The target is an N-acetyltransferase from Alphaproteobacteria: MPDAERPKKAAPSASETVGREDWPSKGRYRIVVDGVEAEMTYSRAGKELIIIDHTDVPAALRGRKVGERLARQAVEDARREGVAIIPLCPFAKAQIERHPEWQDVLRK

The starting binder is a nanobody (VHH): QVQLQESGGGLVQAGGSLRLSCAASGRTVIILLMGWFRQAPGKEREFVAAVEMGGGRRYNADSVKGRFTISRDNAKNTVSLQMNSLKPEDTAVYYCAAIVIHLRTGQSKMYWGQGTQVTVSS

Co-folded model of the target and the binder:
């Protein structure tokens, strides 16, 4: 009898919500999953543009869509705020290119 | 390797003007965006102004709109910041910054200058 045929999904904790720290000239998105922190940082160029300059998703979090969640939050916030994104970071660039519905926020 | 060289800082009375310049040097790169950030003692660095080198679109912090004008010279990979109606709160070290694509690798990277001091006395 296969007793382990369906592993239970881990429920998201409150710490698995993407947080944002935003200052007049820079900011970052942050999430903690299983005690491990991932982040995506940006510089602000006024109120019209952010430049995503770094993404750090530790190997322990690979395959958990953590980087996609960080990028999604950045895109959603950019739309709400009327801000364009330059994805300098190759990871963020790839995430946004993979999602046609996110292309409206790109500074081309 | 890209290097950014700022010039034009100094001491000026409130209400006066200064013009900053920044020249980028490097081979086999395309420069997408150049501009300035500034940092006053005890404060975080803040954005001032930037210009897209290709299309010329300009970005300005609200605190400098109408007073500072950024311009570009693509032939020299240079940007200039004309700073008018200067105020004591504009006192800071001004850092040139550039976003660059390296042609051989396709990688994008941000470079910073060493900074130039602007001091506005009342």
């Amino acid at each position: 009898m296969p007793d382990a045929e369906r592993p239970k999904k881990a429920a998201p904790s409150a710490s698995e919500t993407v947080g944002r720290e935003d200052w007049p000239s820079k900011g970052r998105y942050r999430i903690v999953v299983d005690g491990v922190e991932a982040e995506m940082t940006y510089s602000r160029a006024g109120k019209e543009l952010i430049i995503i300059d770094h993404t750090d998703v530790p190997a322990a979090l690979r395959g958990r869509k953590v980087g996609e969640r960080l990028a999604r939050q950045a895109v959603e916030d950019a739309r709400r705020e009327g801000v364009a994104i330059i994805p300098l970071c190759p990871f963020a660039k790839a995430q946004i290119e993979r999602h046609p519905e996110w292309q409206d926020v790109l500074r081309k | 390797q890209v290097q950014l060289q700022e010039s034009g800082g100094g001491l000026v009375q409130a209400g006066g003007s200064l013009r900053l310049s920044c020249a980028a040097s490097g081979r086999t790169v395309i420069i997408l965006l150049m501009g300035w950030f500034r940092q006053a003692p005890g404060k975080e660095r803040e954005f001032v102004a930037a210009v897209e080198m290709g299309g010329g679109r300009r970005y300005n912090a609200d605190s400098v709109k109408g007073r500072f004008t950024i311009s570009r010279d693509n032939a020299k990979n240079t940007v200039s910041l004309q700073m008018n109606s200067l105020k004591p709160e504009d006192t800071a070290v001004y850092y040139c910054a550039a976003i660059v694509i390296h042609l051989r690798t396709g990688q994008s990277k941000m470079y910073w200058g060493q900074g130039t001091q602007v001091t506005v006395s009342s």

The target site includes the strand residues L49, I51, I86 and P87, the loop residues A45 to E48 and L88, the helical P90 and K93, and the C-terminal R107 and K108. Both chains are numbered sequentially, without an antibody numbering scheme. All structures and binding outcomes here are computed, and none comes from an assay.

Each candidate is built from, and compared with, the best design so far, called the reference. At first this is the starting nanobody, whose placement on the target is uncertain.

The first candidate carries S108V in CDR3, and computed binding goes down. Neither serine nor the branched, nonpolar valine yields a dependable model of the complex, so contacts cannot explain the drop. The mutation is discarded.

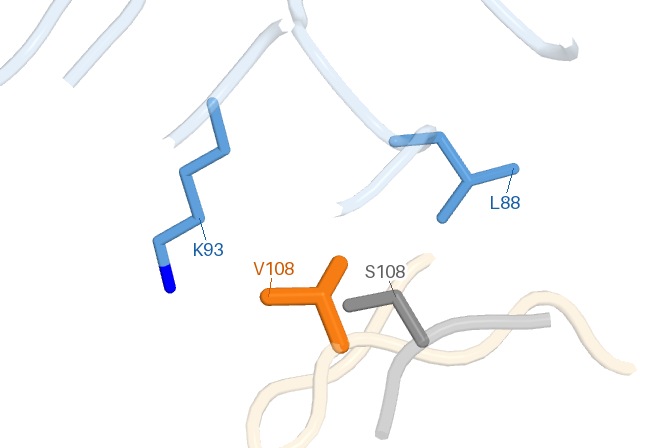
S108V near target L88 and K93, with the old side chain gray, the new one orange and target residues blue, as in all close-ups. Only one of the repeated predictions is pictured each time, with dashes for its possible hydrogen bonds; the text goes by what most predictions agree on, which may be fewer bonds.

E52H+Y59I, both in CDR2, is predicted to be neutral. The nanobody now takes a defined position, with both new side chains against target D53 and the isoleucine also against target L88. These contacts bring no computed advantage, so the reference stays.

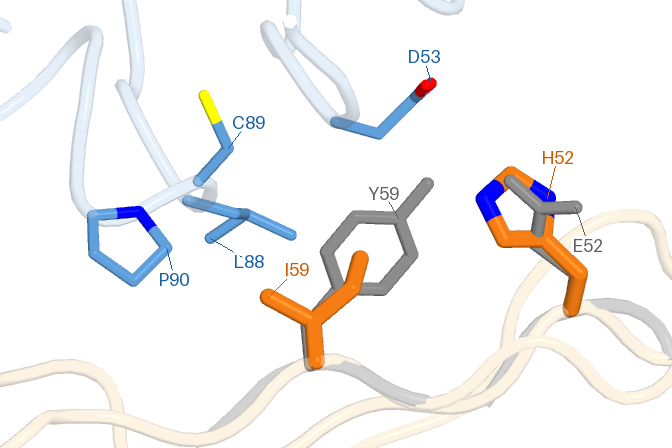
E52H+Y59I near target D53 and L88, with the old binder laid onto the new pose.

E52M+R57K, also in CDR2, is expected to enhance affinity greatly. Where no placement could be trusted before, M52 now lies against target R107 and K57 forms a salt bridge with target E48. Methionine can plausibly cover the nonpolar stem of the arginine while lysine answers the nearby acid. This comparison cannot divide the credit, and the pair enters the reference together.

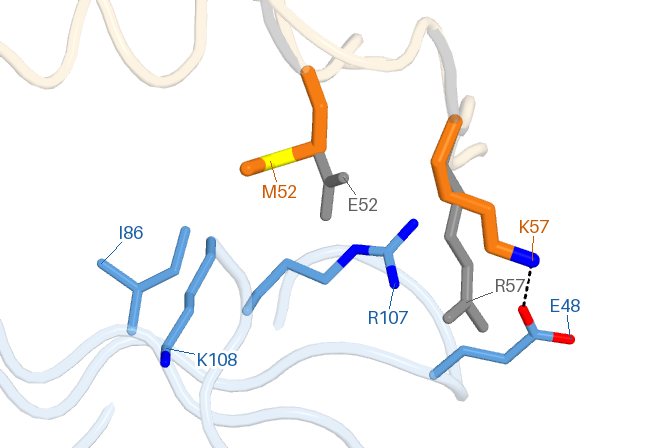
E52M+R57K near target E48 and R107, with the old binder laid onto the new pose.

With Y59W in CDR2 and I99E in CDR3, computed binding goes down sharply. In the reference, Y59 rests against target E48 and L49 and hydrogen-bonds to target R107, while I99 meets target I51 and I86. The candidate has no reliable placement and is dropped. Losing the tyrosine hydroxyl or pushing a charge among isoleucines could each be responsible.

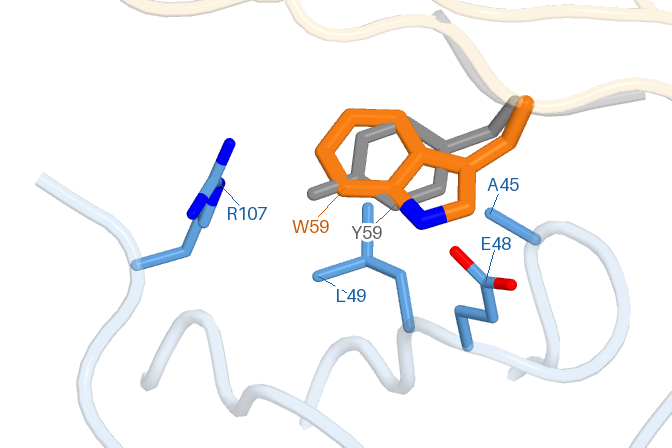
Y59W near target E48, L49 and R107, with the variant laid onto the earlier pose.

Y59N+G106L is predicted to be strongly deleterious. It removes the tyrosine ring and puts a bulky side chain on a CDR3 glycine whose backbone hydrogen-bonds to target K93. The binding position becomes uncertain, and neither mutation can be singled out. Both are set aside.

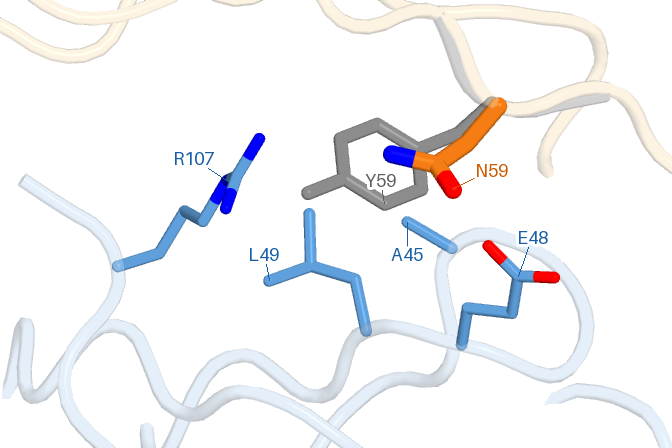
Y59N near target E48, L49 and R107, with the variant laid onto the earlier pose.

K57R restores the original CDR2 arginine, and the predicted effect is strongly negative. The lysine had paired with target E48, whereas arginine leaves the complex poorly defined despite its equal charge. Its broader tip may fit badly so near target R107. M52 is therefore insufficient without the lysine, which stays.

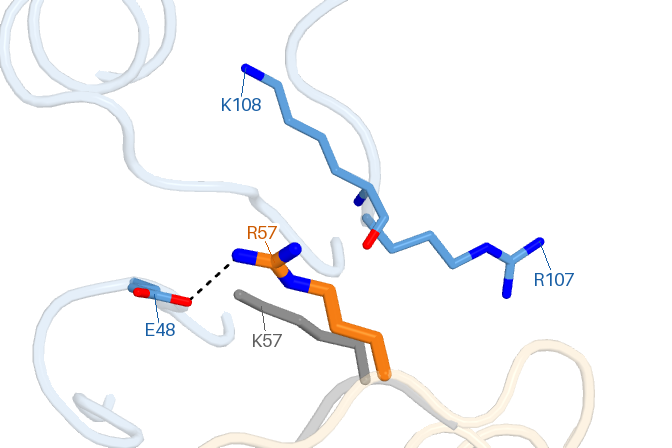
K57R near target E48, R107 and K108.

Y59Q is expected to reduce affinity greatly. Glutamine can form hydrogen bonds, but it lacks the flat ring that tyrosine presents to target E48 and L49, and no convincing arrangement emerges. Polarity alone appears insufficient, and Y59 is retained.

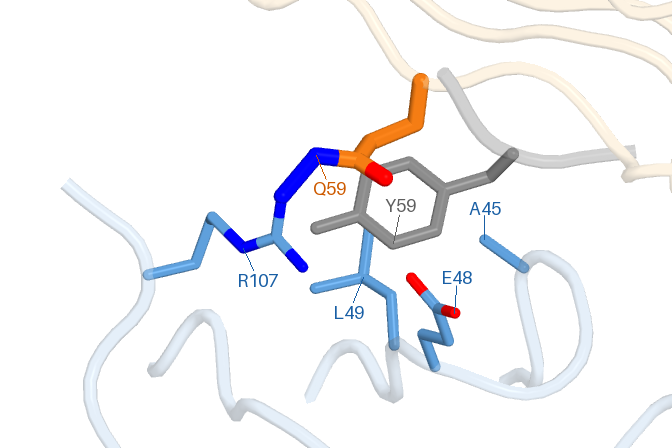
Y59Q near target A45, E48, L49 and R107.

G55D in CDR2 is predicted to boost binding. The glycine has no consistent partner, whereas aspartate forms a salt bridge with target R107. The gain probably comes from adding a complementary charge to an arginine already held by binder M52 and Y59. D55 joins the reference.

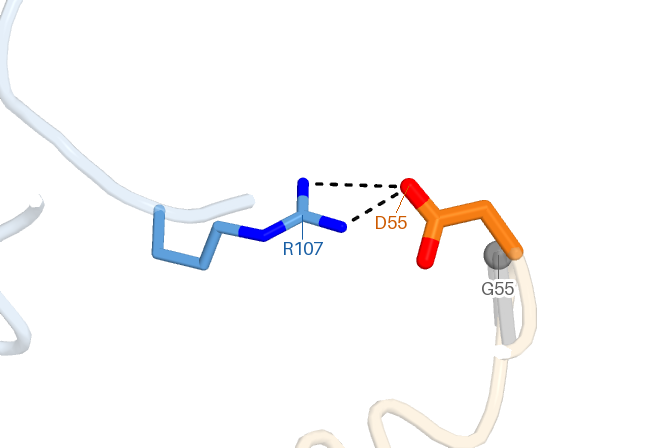
G55D with target R107.

For M110P in CDR3, computed binding goes down steeply. Proline keeps the methionine's contact with target L88 and adds target P90, but the nanobody shifts. Its framework F37 gains target L88, and its F47 trades target G46 for S43 and I51. Meanwhile binder L32 loses target I86 and K108. Proline's constrained backbone may force a poorer overall fit despite the new contacts, so M110 stays.

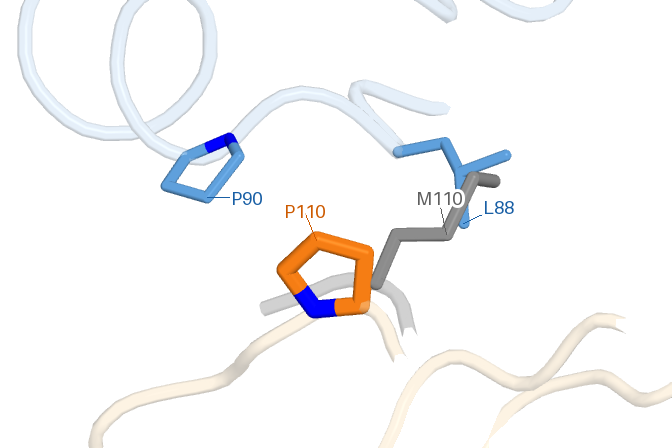
M110P near target L88 and P90, with the old binder laid onto the new pose.

Y59V is predicted to diminish binding severely. Valine is nonpolar, but it is probably too short to cover target E48 and L49 as the ring does, and it cannot hydrogen-bond to target R107. The model no longer settles on a position, and the reference is unchanged.

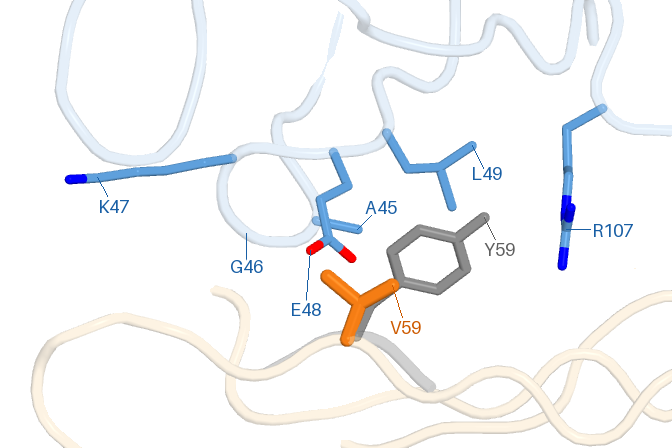
Y59V near target A45 to L49 and R107.

The predicted effect of Y59S is also strongly negative. Serine keeps a hydroxyl, but holds it much closer to the backbone, and the placement is again unreliable. Tyrosine is kept, its value apparently lying in both the ring and the reach it gives the hydroxyl toward target R107.

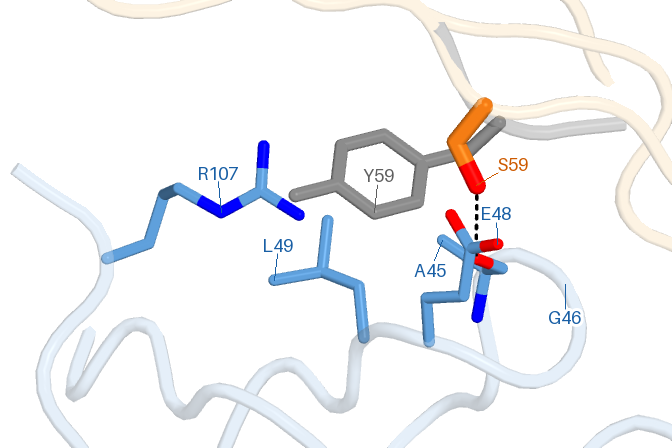
Y59S near target A45, E48, L49 and R107.

M52W in CDR2 is expected to reduce affinity substantially. Tryptophan keeps the contact with target R107 and spreads onto target I86 and K108, but L32 in the binder's CDR1 loses those same partners. The large ring seems to displace a well-fitted neighbor, and the mutation is rejected.

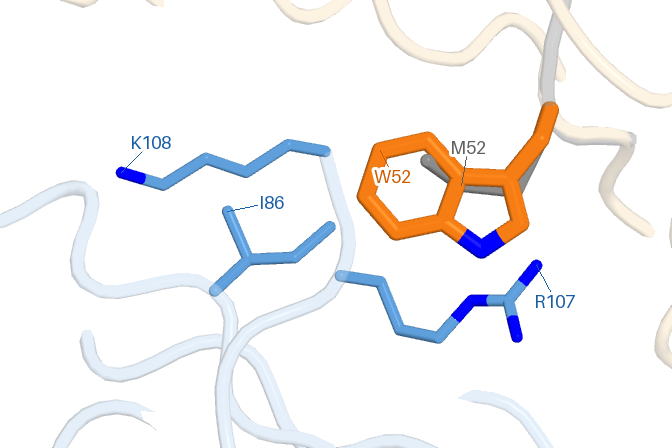
M52W near target I86, R107 and K108.

Y59N, this time alone and with D55 present, is predicted to diminish binding. Asparagine only grazes target A45, E48 and L49, and the hydrogen bond to target R107 disappears. The complex remains defined, but a short amide seems a poor substitute for tyrosine, which stays.

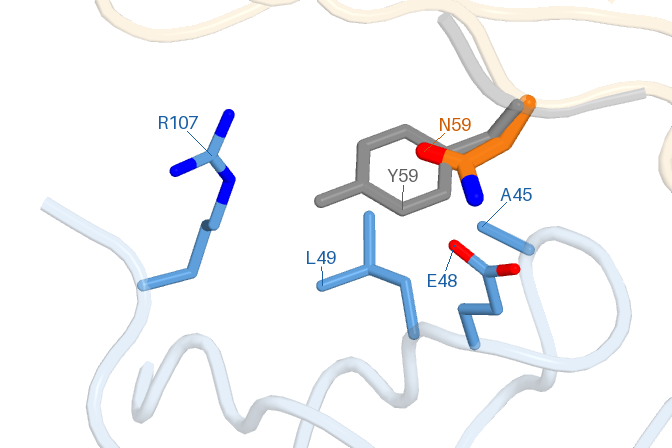
Y59N near target A45, E48, L49 and R107.

With S108W in CDR3, computed binding is essentially unchanged. Serine makes only glancing contact with target L88 and K93, while tryptophan lies against target I86, P87 and K93. The contacts do not explain why the added surface brings no benefit, and the mutation is not adopted.

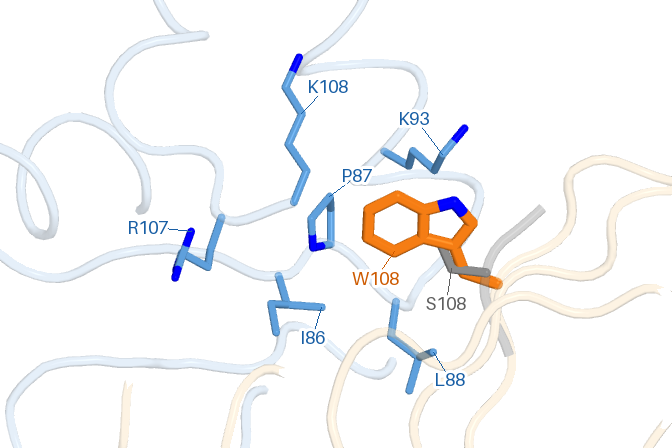
S108W near target I86, P87, L88 and K93.

L32E+L33Y in CDR1 is predicted to be highly deleterious. L32 had contacted target I86 and K108, and L33 target L49 and I86. With both replaced, the placement becomes doubtful. A charge or a larger ring could each disrupt this mostly nonpolar patch, and their effects are not separated. Both leucines remain.

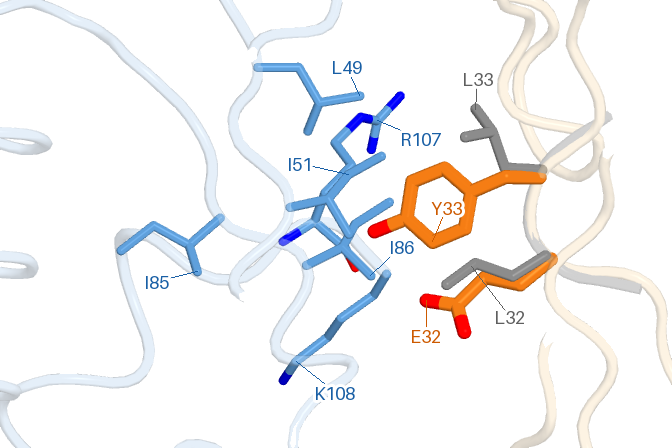
L32E+L33Y near target L49, I86 and K108, with the variant laid onto the earlier pose.

G106D in CDR3 is predicted to be neutral. The glycine only brushes target K93 in the current reference. Aspartate makes a backbone hydrogen bond to that lysine but brings its charge close to target E97. Attraction and repulsion may cancel, and the glycine is kept.

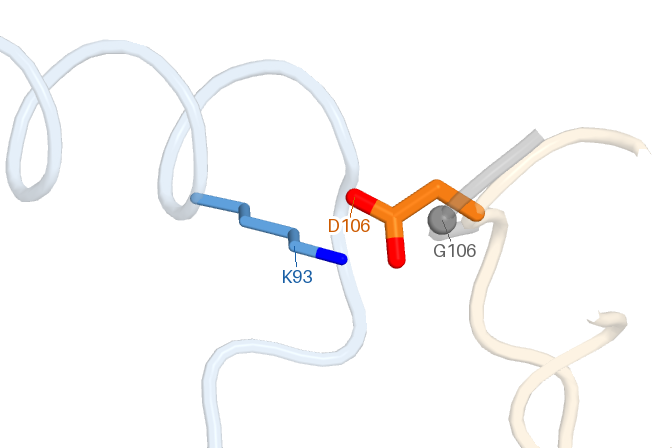
G106D with target K93.

Under D55T+I99L, computed binding goes down markedly. Threonine cannot keep the CDR2 salt bridge to target R107, and leucine changes the shape that CDR3 presents to target I51 and I86. No dependable complex results. An earlier reference was well placed without D55, which casts suspicion on I99L, but that mutation is not tested alone. Neither is carried forward.

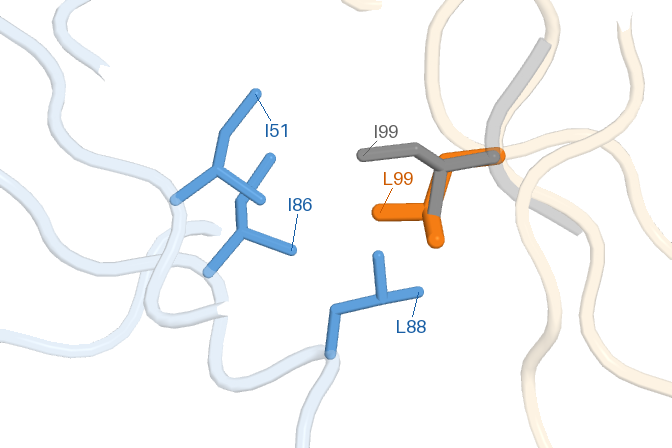
I99L near target I51, I86 and L88, with the variant laid onto the earlier pose.

S108L in CDR3 is expected to enhance affinity. In place of serine's faint contacts, leucine nestles against target P87, L88 and K93. Shape probably matters as well as hydrophobicity, since tryptophan misses L88 and is neutral, and valine was unfavorable in the poorly placed starting design. L108 enters the reference.

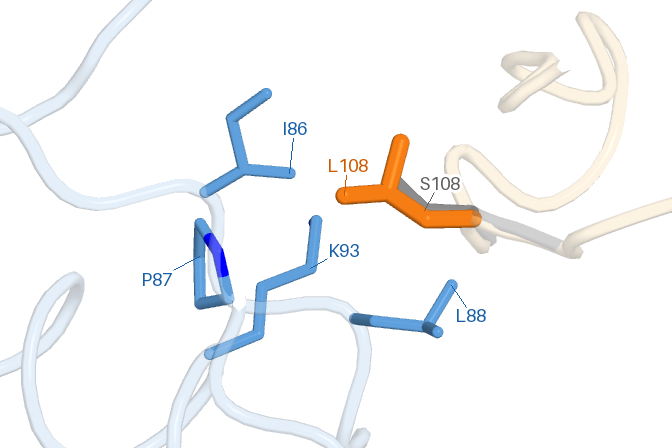
S108L near target I86, P87, L88 and K93.

M52E returns the original glutamate to CDR2, and the predicted effect is strongly negative. It keeps the contact with target R107 and even adds a salt bridge, yet binder L32 and L33 both lose target I86, and L32 also loses target K108. As with tryptophan, a local gain appears to be outweighed by disturbance of CDR1. Methionine stays.

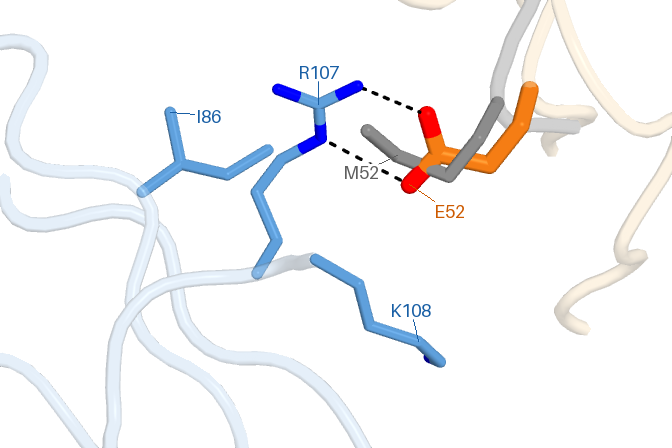
M52E near target I86, R107 and K108.

The best design overall is E52M+G55D+R57K+S108L, with a confidently modelled interface and predicted binding far above that of the start: QVQLQESGGGLVQAGGSLRLSCAASGRTVIILLMGWFRQAPGKEREFVAAVMMGDGKRYNADSVKGRFTISRDNAKNTVSLQMNSLKPEDTAVYYCAAIVIHLRTGQLKMYWGQGTQVTVSS

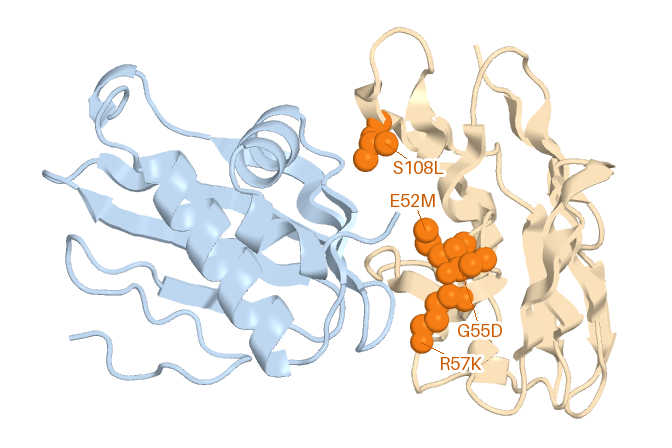
The final complex, with the target pale blue, the binder pale orange and side chains that differ from the start as orange spheres.

For this target, the predictions favor a nonpolar center bordered by precisely placed charges. Binder L32, L33 and I99 cover target L49, I51 and I86, while binder L108 and M110 meet the surface around target L88. These positions appear suited to medium-sized hydrophobic side chains, although the CDR1 leucines and I99 were changed only in pairs.

Around target R107, the predictions favor a flexible, uncharged methionine at binder position 52, aspartate at 55 and tyrosine at 59, for which no replacement was beneficial. Position 57 calls for lysine to pair with target E48. At the edges, the backbone of binder G106 hydrogen-bonds to target K93. In the framework, binder E44 and D62 form salt bridges with target K26 and K47, and binder F47 lies against target A45 and G46, though none of these three was varied.

The predictions argue against tryptophan or glutamate at binder position 52, arginine at 57, smaller side chains at 59 and proline at 110. They also disfavor new contacts that come at the cost of CDR1's hold on target I86.